Student: The target is the preprotein translocase subunit SecB from Bacillota: MKEAKVTIGATNIKTFKYENSFAAKQGDPLKMAVKTQMAVRLNPEAPTTAMVLVKFETSDEEKKIMAMELETVTPVSVSTFVDNLDDVIKKKYFPQIMMAVNEKIRIASTVVGLNIQTPPVTFMYTEDAE

The starting nanobody, numbered sequentially, is: QVQLQESGGGVVGPGGSLRLACAFSGRTFSDYMMAWFRQTPGEERDFVAAITAIKGATSYGDFVEGRFTITRDNAKNTVNLQMNFLKPEDTADYYCAALSRYSWETRMQYWGQGTQVTVSS

Modelled complex:
């Protein structure tokens, strides 16, 4: 069969960083920026296995007052080796993975006192460093 | 800069055998996972076989069904594909490919030019 089947494992937090200077000016609401990036890393010693890494960052726009970073890892396996697994995952399995990631984002945000509703996920399909 | 050169392709009757070889040069061969793919005109490449750099673990595409064997020879800087019990469906261009064990990319880094295998009556 030429079609690869991907099995998605459990999403775990790899990195959680939070810094807040509490230096926001009284009466001035913080304007927050959000960035999400996905990468797929193949294990060259077991090439039907890979890790999907998602990095979520949010901060005030100038990154001077508050920042939160969450990086998750989701293990995946494939029924057969393919040489463009990143495209397969991004095109077909991205929504499933991001459901699990968004749950981790909401939990982490609650822990640090940020009331972030689940933001719209923008798909980024380019081969550049996003 | 890695270079890969396939050889050993040709024409064989059904049920026959061929042994493909891929010569690797330009970097340290023992640092590379090696793989074979095949392609028929108008189709995407199919995975045939792979062999890992450190443990030499092998994997095969489902269509192989035990008929092919990938091996590597680090002294000669070659990877081989022994193909037995060949069928007309195995007719394709066969490509050697390499990926560094230090690269966690999903794409093979280097490709050979291919060698044609034709299985015909």
């Amino acid at each position: 069969m030429k079609e690869a089947k991907v099995t998605i494992g459990a999403t775990n937090i790899k990195t959680f960083k939070y810094e807040n200077s509490f230096a926001a000016k009284q009466g001035d609401p913080l304007k927050m920026a959000v960035k999400t990036q996905m990468a797929v890393r193949l294990n060259p010693e077991a090439p039907t296995t890979a890790m999907v890494l998602v990095k979520f960052e949010t901060s005030d726009e100038e990154k001077k007052i508050m920042a939160m970073e969450l990086e998750t890892v989701t293990p995946v396996s494939v029924s057969t080796f393919v040489d463009n697994l990143d495209d397969v995952i991004k095109k077909k399995y991205f929504p499933q993975i991001m459901m699990a990631v968004n749950e981790k984002i909401r939990i982490a945000s609650t822990v640090v006192g940020l009331n972030i509703q689940t933001p719209p996920v923008t798909f980024m399909y380019t081969e550049d460093a996003e | 800069q890695v270079q890969l050169q396939e050889s050993g392709g040709g024409v064989v009757g059904p049920g026959g055998s061929l042994r493909l070889a891929c010569a690797f040069s330009g970097r340290t061969f023992s640092d590379y996972m090696m793989a074979w793919f095949r392609q028929t005109p108008g189709e995407e490449r199919d995975f045939v076989a792979a062999i890992t750099a450190i443990k030499g673990a092998t994997s095969y595409g489902d269509f192989v069904e035990g008929r092919f064997t990938i091996t590597r020879d680090n002294a000669k800087n070659t990877v081989n594909l022994q193909m037995n019990f060949l069928k007309p469906e195995d007719t394709a261009d066969y490509y050697c490919a390499a990926l560094s064990r230090y690269s966690w990319e999903t794409r093979m880094q280097y490709w050979g030019q291919g060698t044609q295998v034709t299985v015909s009556s």

The structures are models, so every effect on binding is computed rather than measured.

What does p.Met33Val + p.Thr106Tyr do?

Tutor: Met33 in CDR1 rests against target Pro44, Pro47 and Phe81. Thr106 in CDR3 contacts target Val40 and Leu85 and hydrogen-bonds to Asp86. The variant is predicted to impair binding severely, leaving no reliable pose. Valine may be too short, or tyrosine too bulky.

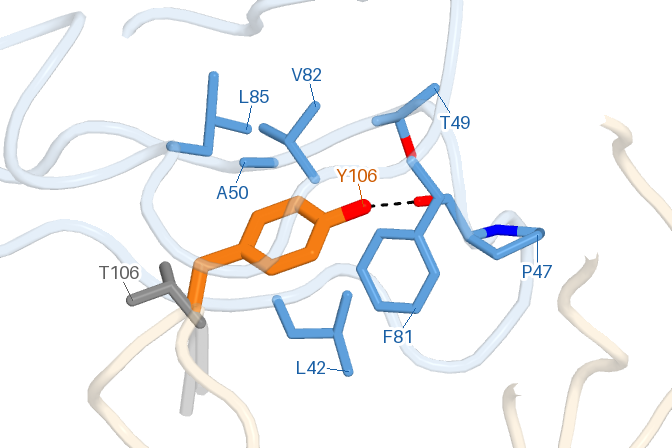
The p.Thr106Tyr replacement near Leu42, Phe81 and Leu85, with the old side chain gray, the new one orange and target residues blue. The close-ups each come from a single predicted structure, whose polar contacts are dashed; a bond that most other predictions lack is treated as absent in the text.

Student: What about p.Ser103Gly + p.Arg107Ser?

Tutor: Both are in CDR3. Ser103 grazes target Pro44, while Arg107 lies against target Asn84 and forms salt bridges with Asp86 and Asp87. The calculation disfavors this variant and leaves its placement uncertain. Losing the positive charge beside those aspartates is a plausible cause.

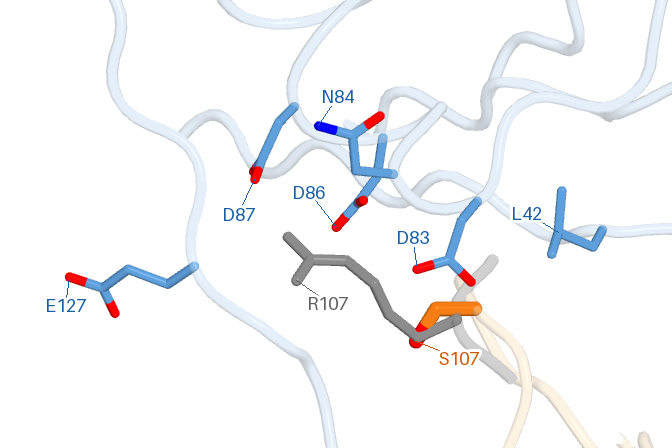
The p.Arg107Ser replacement near target Asn84, Asp86 and Asp87.

Student: And p.Leu99Ile + p.Ser100Asp + p.Arg101Ile + p.Arg107Tyr?

Tutor: Besides Arg107, this changes CDR3 residues with only glancing target contacts: Leu99 with Leu42, Ser100 with Pro44, and Arg101 with Pro44 and Glu45. It is a much poorer predicted binder, with no dependable pose. Removing arginines and adding aspartate probably suits this acidic surface badly.

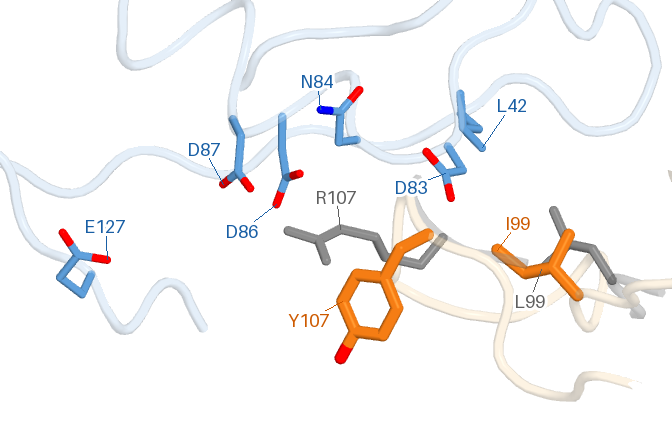
The p.Arg107Tyr and p.Leu99Ile replacements near target Leu42, Asp86 and Asp87.

Student: How does p.Ile54Arg + p.Leu99Val + p.Ser103Arg + p.Met108Ala fare?

Tutor: Ile54 in CDR2 leans on target Glu45 and makes a backbone hydrogen bond to it. Met108 in CDR3 meets target Phe81, while Leu99 and Ser103 hardly engage. The variant is strongly disfavored by the calculation and cannot be placed reliably. Lost hydrophobic packing may outweigh any benefit from extra positive charge.

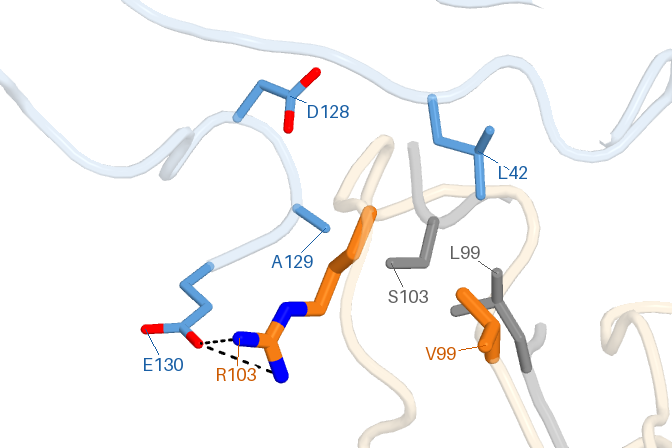
The p.Ser103Arg and p.Leu99Val replacements near target Leu42, Asp128 and Glu130.

Student: What happens with p.Thr52Arg + p.Arg107Asn?

Tutor: Thr52 in CDR2 hydrogen-bonds to target Glu45 and touches Pro47, and Arg107 pairs with the target aspartates. Predicted binding is greatly impaired, and the pose is unresolved. Arginine may crowd a site suited to a small hydroxyl, while asparagine cannot form salt bridges.

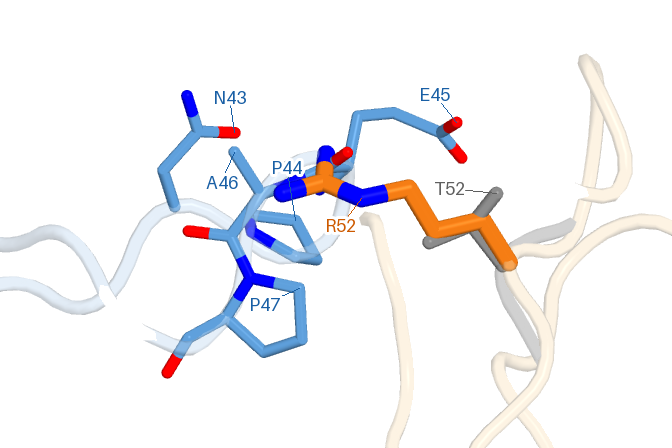
The p.Thr52Arg replacement, overlaid on the parent's pose, near target Pro44, Glu45 and Pro47.

Student: And p.Ile54Lys + p.Arg107Gly?

Tutor: These residues contact target Glu45 and the Asp86 region, respectively. The result is a far poorer predicted binder without a trustworthy pose. A lysine near Glu45 apparently cannot make up for losing Arg107, and may itself fit badly.

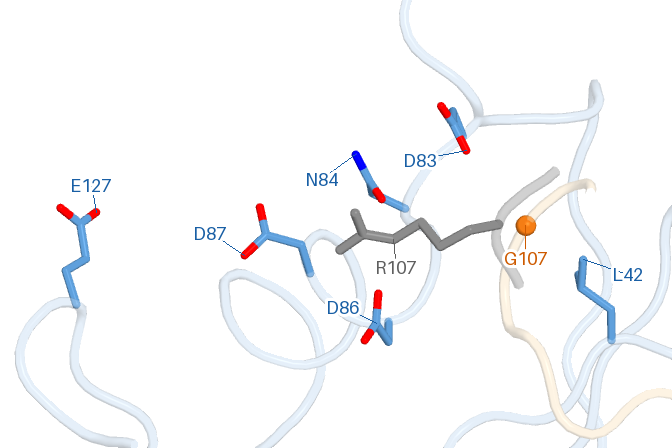
The p.Arg107Gly replacement near target Asn84, Asp86 and Asp87.

Student: What of p.Met33Leu + p.Ile54Val + p.Glu105Leu + p.Thr106Gly?

Tutor: Met33 touches the target's prolines and Phe81, Ile54 its Glu45, and Thr106 its Val40, Leu85 and Asp86. Glu105 in CDR3 only brushes target Leu42. This variant is predicted to improve binding and becomes the parent sequence.

Leu33 keeps target Pro47 and Phe81, and Val54 keeps Glu45. Leu105 touches target Asp128 and takes over Trp104's backbone bond with Leu42. Gly106 bonds backbone to backbone with target Val40, Leu85 and Asp86. Elsewhere, binder Arg45 gains a salt bridge with target Asp83, binder Phe37 reaches Val82, and binder Ala50 reaches Phe81. Glycine probably lets the loop settle closer, and losing glutamate may ease repulsion, though no replacement is tested alone.

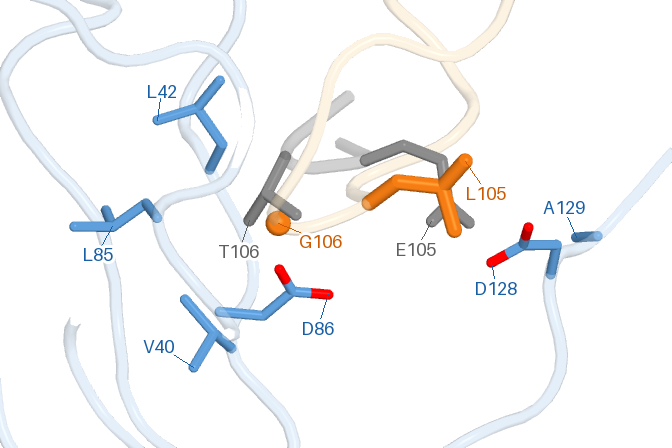
The p.Thr106Gly and p.Glu105Leu replacements near target Val40, Leu42, Leu85 and Asp86.

Student: From that parent, what does p.Leu33Ala + p.Val54Thr do?

Tutor: Leu33 covers target Pro47 and Phe81, and Val54 sits against target Glu45. The calculation heavily disfavors the pair and finds no convincing arrangement. Alanine may leave a gap, while threonine makes a nonpolar contact more polar.

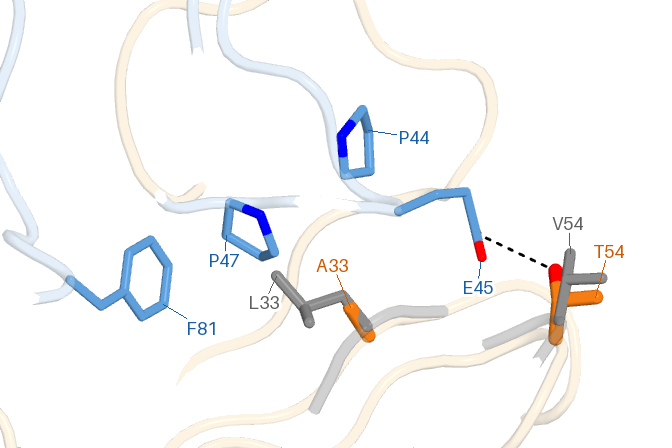
The p.Leu33Ala and p.Val54Thr replacements near target Glu45, Pro47 and Phe81.

Student: How about p.Leu33Ile + p.Ala53Pro + p.Leu105Lys + p.Tyr110Lys?

Tutor: Leu33 meets target Pro47 and Phe81, Ala53 in CDR2 makes a backbone bond to target Glu45, and Leu105 contacts target Leu42 and Asp128. Tyr110 in CDR3 has no lasting contact. The variant is predicted to impair binding sharply, with no clear pose. Proline lacks the amide hydrogen needed to bond to Glu45, one possible cause among several.

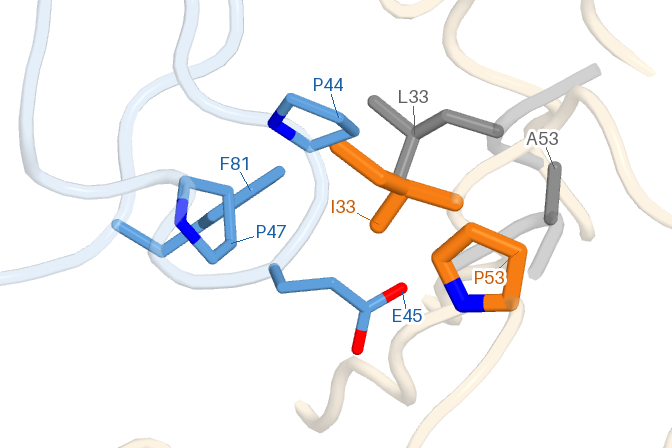
The p.Leu33Ile and p.Ala53Pro replacements near target Glu45, Pro47 and Phe81.

Student: And p.Thr52Ser + p.Trp104Asn?

Tutor: Thr52 hydrogen-bonds to target Glu45, and Trp104 in CDR3 now lies against target Arg41. The variant is a better predicted binder, so both replacements enter the parent sequence. Ser52 preserves the Glu45 bond, while Asn104 keeps the Arg41 contact and adds a hydrogen bond to it. That polar pairing may explain the gain, though serine could contribute.

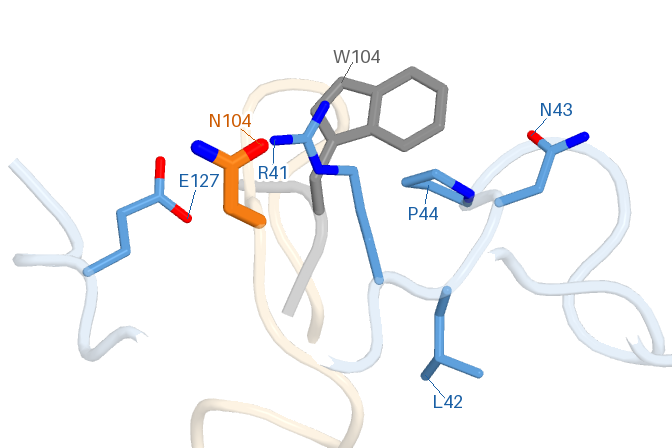
The p.Trp104Asn replacement near target Arg41, Leu42 and Glu127.

Student: What comes of p.Arg27Asn + p.Val54Asn + p.Tyr102Thr + p.Gly106Phe?

Tutor: Arg27 in CDR1 and Tyr102 in CDR3 have no persistent target contacts. Val54 meets target Glu45, and Gly106 bonds to the backbone of target Val40, Leu85 and Asp86. The calculation strongly disfavors this variant, and its position is uncertain. A phenyl ring could block that close backbone approach.

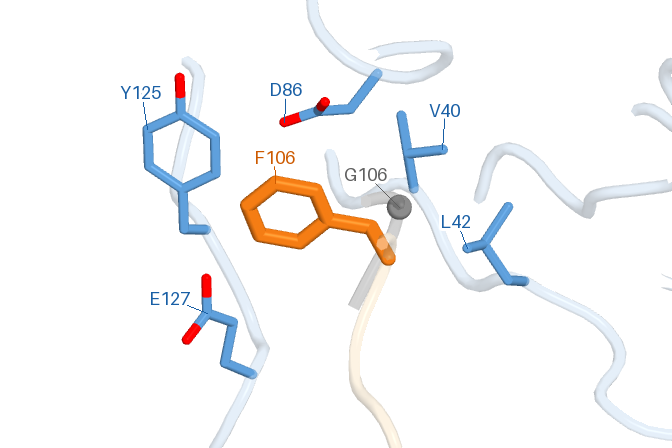
The p.Gly106Phe replacement near target Val40, Leu42 and Asp86.

Student: What about p.Ser52Thr + p.Leu99Arg + p.Asn104Tyr + p.Gly106Thr?

Tutor: Ser52 bonds to target Glu45, Asn104 to target Arg41, and Gly106 to the target backbone. Leu99 now nestles against target Leu42 and Pro44. This is a much poorer predicted binder, lacking a credible pose. The starting design accommodates both threonines, but restoring them may undo the newer fit, and Arg99 puts charge against nonpolar residues.

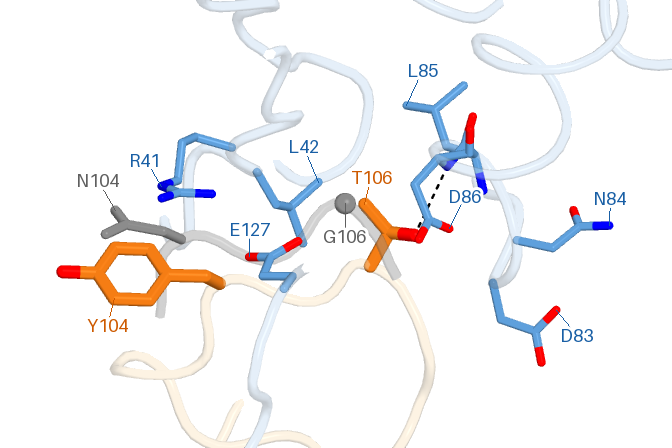
The p.Gly106Thr and p.Asn104Tyr replacements near target Arg41, Leu85 and Asp86.

Student: And p.Lys55Arg + p.Ala57Asp?

Tutor: In CDR2, Lys55 makes a backbone hydrogen bond to target Glu45, while Ala57 makes no consistent contact. Predicted binding is essentially unchanged, so the parent sequence stays. Arg55 keeps the bond and Asp57 remains unengaged, which suggests that neither side chain adds much here.

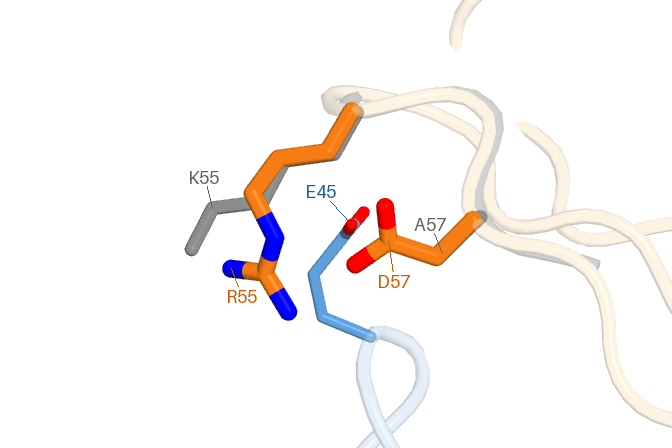
The p.Lys55Arg and p.Ala57Asp replacements, with target Glu45.

Student: How does p.Leu33Trp + p.Val54Ile + p.Arg101Gln + p.Leu105Ile fare?

Tutor: Leu33 currently touches target Pro44 and Pro47, Val54 contacts target Glu45, Arg101 skims target Pro44, and Leu105 bonds to the backbone of target Leu42. The variant is predicted to impair binding greatly, and no pose is secure. Ile54 is tolerated in the starting design, so likelier causes are tryptophan's bulk or branching near the backbone at 105.

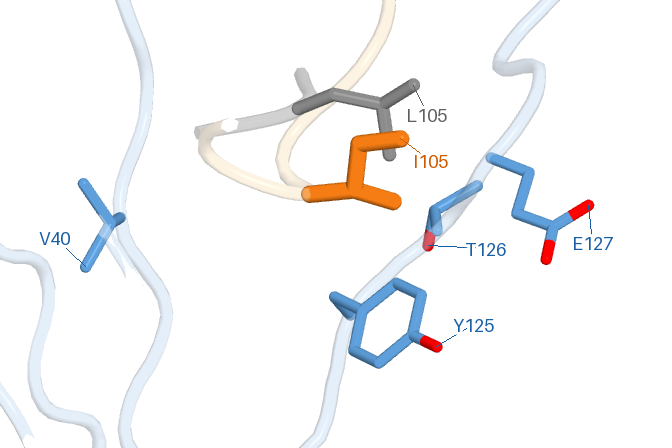
The p.Leu105Ile replacement near target Val40, Tyr125 and Glu127.

Student: What does p.Leu33Tyr + p.Asn104Trp do?

Tutor: Leu33 sits against the target prolines, and Asn104 hydrogen-bonds to target Arg41. The pair is heavily disfavored by the calculation, with no reliable placement. Earlier parents accommodate Trp104, so crowding by Tyr33 is the stronger suspect, although giving up asparagine's bond may also matter.

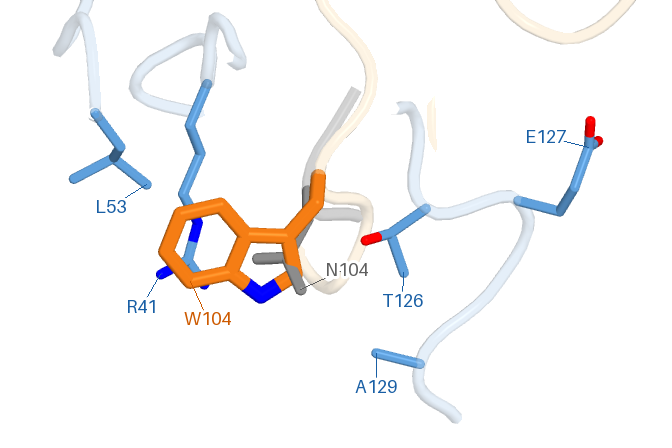
The p.Asn104Trp replacement near target Arg41, Glu127 and Ala129.

Student: And p.Phe29Leu + p.Lys55Arg?

Tutor: Phe29 in CDR1 has no stable target contact, and Lys55 makes its backbone bond to target Glu45. The calculation favors this variant, which becomes the parent sequence. Leu29 stays off the target and Arg55 keeps the same bond, so the contacts do not explain the gain. Since Arg55 brings no net change alongside Asp57, an indirect effect of Leu29 is possible but unproven.

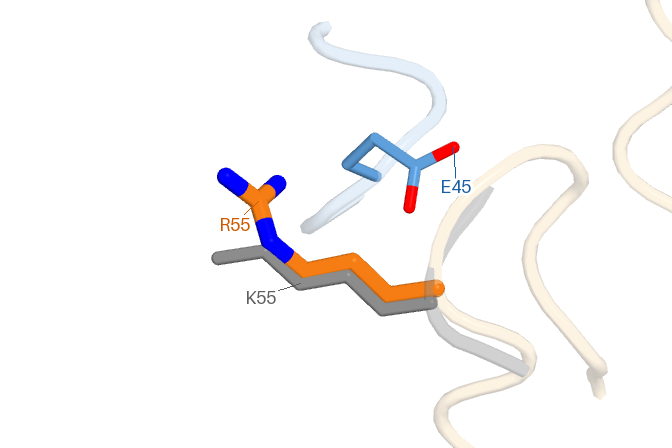
The p.Lys55Arg replacement, with target Glu45.

Student: Which design is best overall?

Tutor: That one, carrying p.Phe29Leu + p.Met33Leu + p.Thr52Ser + p.Ile54Val + p.Lys55Arg + p.Trp104Asn + p.Glu105Leu + p.Thr106Gly. It is a far better predicted binder than the start, although its modeled interface is only moderately certain.

Its sequence is: QVQLQESGGGVVGPGGSLRLACAFSGRTLSDYLMAWFRQTPGEERDFVAAISAVRGATSYGDFVEGRFTITRDNAKNTVNLQMNFLKPEDTADYYCAALSRYSNLGRMQYWGQGTQVTVSS

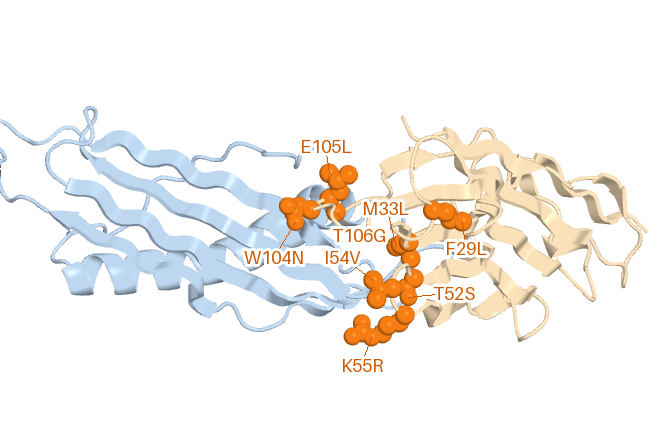
The final complex, with the target pale blue, the binder pale orange and side chains that differ from the start as orange spheres.

Student: So what does this target want from a binder?

Tutor: The predictions favor close backbone contact from CDR3: glycine at 106 against target Val40, Leu85 and Asp86, and leucine at 105 bonding to target Leu42, which binder Leu99 also touches. Alongside, they favor asparagine at 104 for target Arg41. Binder Arg107 pairs with target Asp86 and Asp87, and framework Arg45 with target Asp83.

Target Phe81 takes nonpolar packing from binder Leu33, Phe37, Phe47, Ala50 and Met108, with Leu33 also covering the prolines. Target Glu45 suits a small hydroxyl at binder position 52, backbone bonds from 53 to 55, and a compact hydrophobic residue at 54.

The calculations disfavor variants that lose Arg107, put an aromatic ring at 33 or 106, shorten or beta-branch 33, place proline at 53, or make 54 polar or charged. Every replacement comes in combination, so these are patterns in the predictions rather than isolated effects.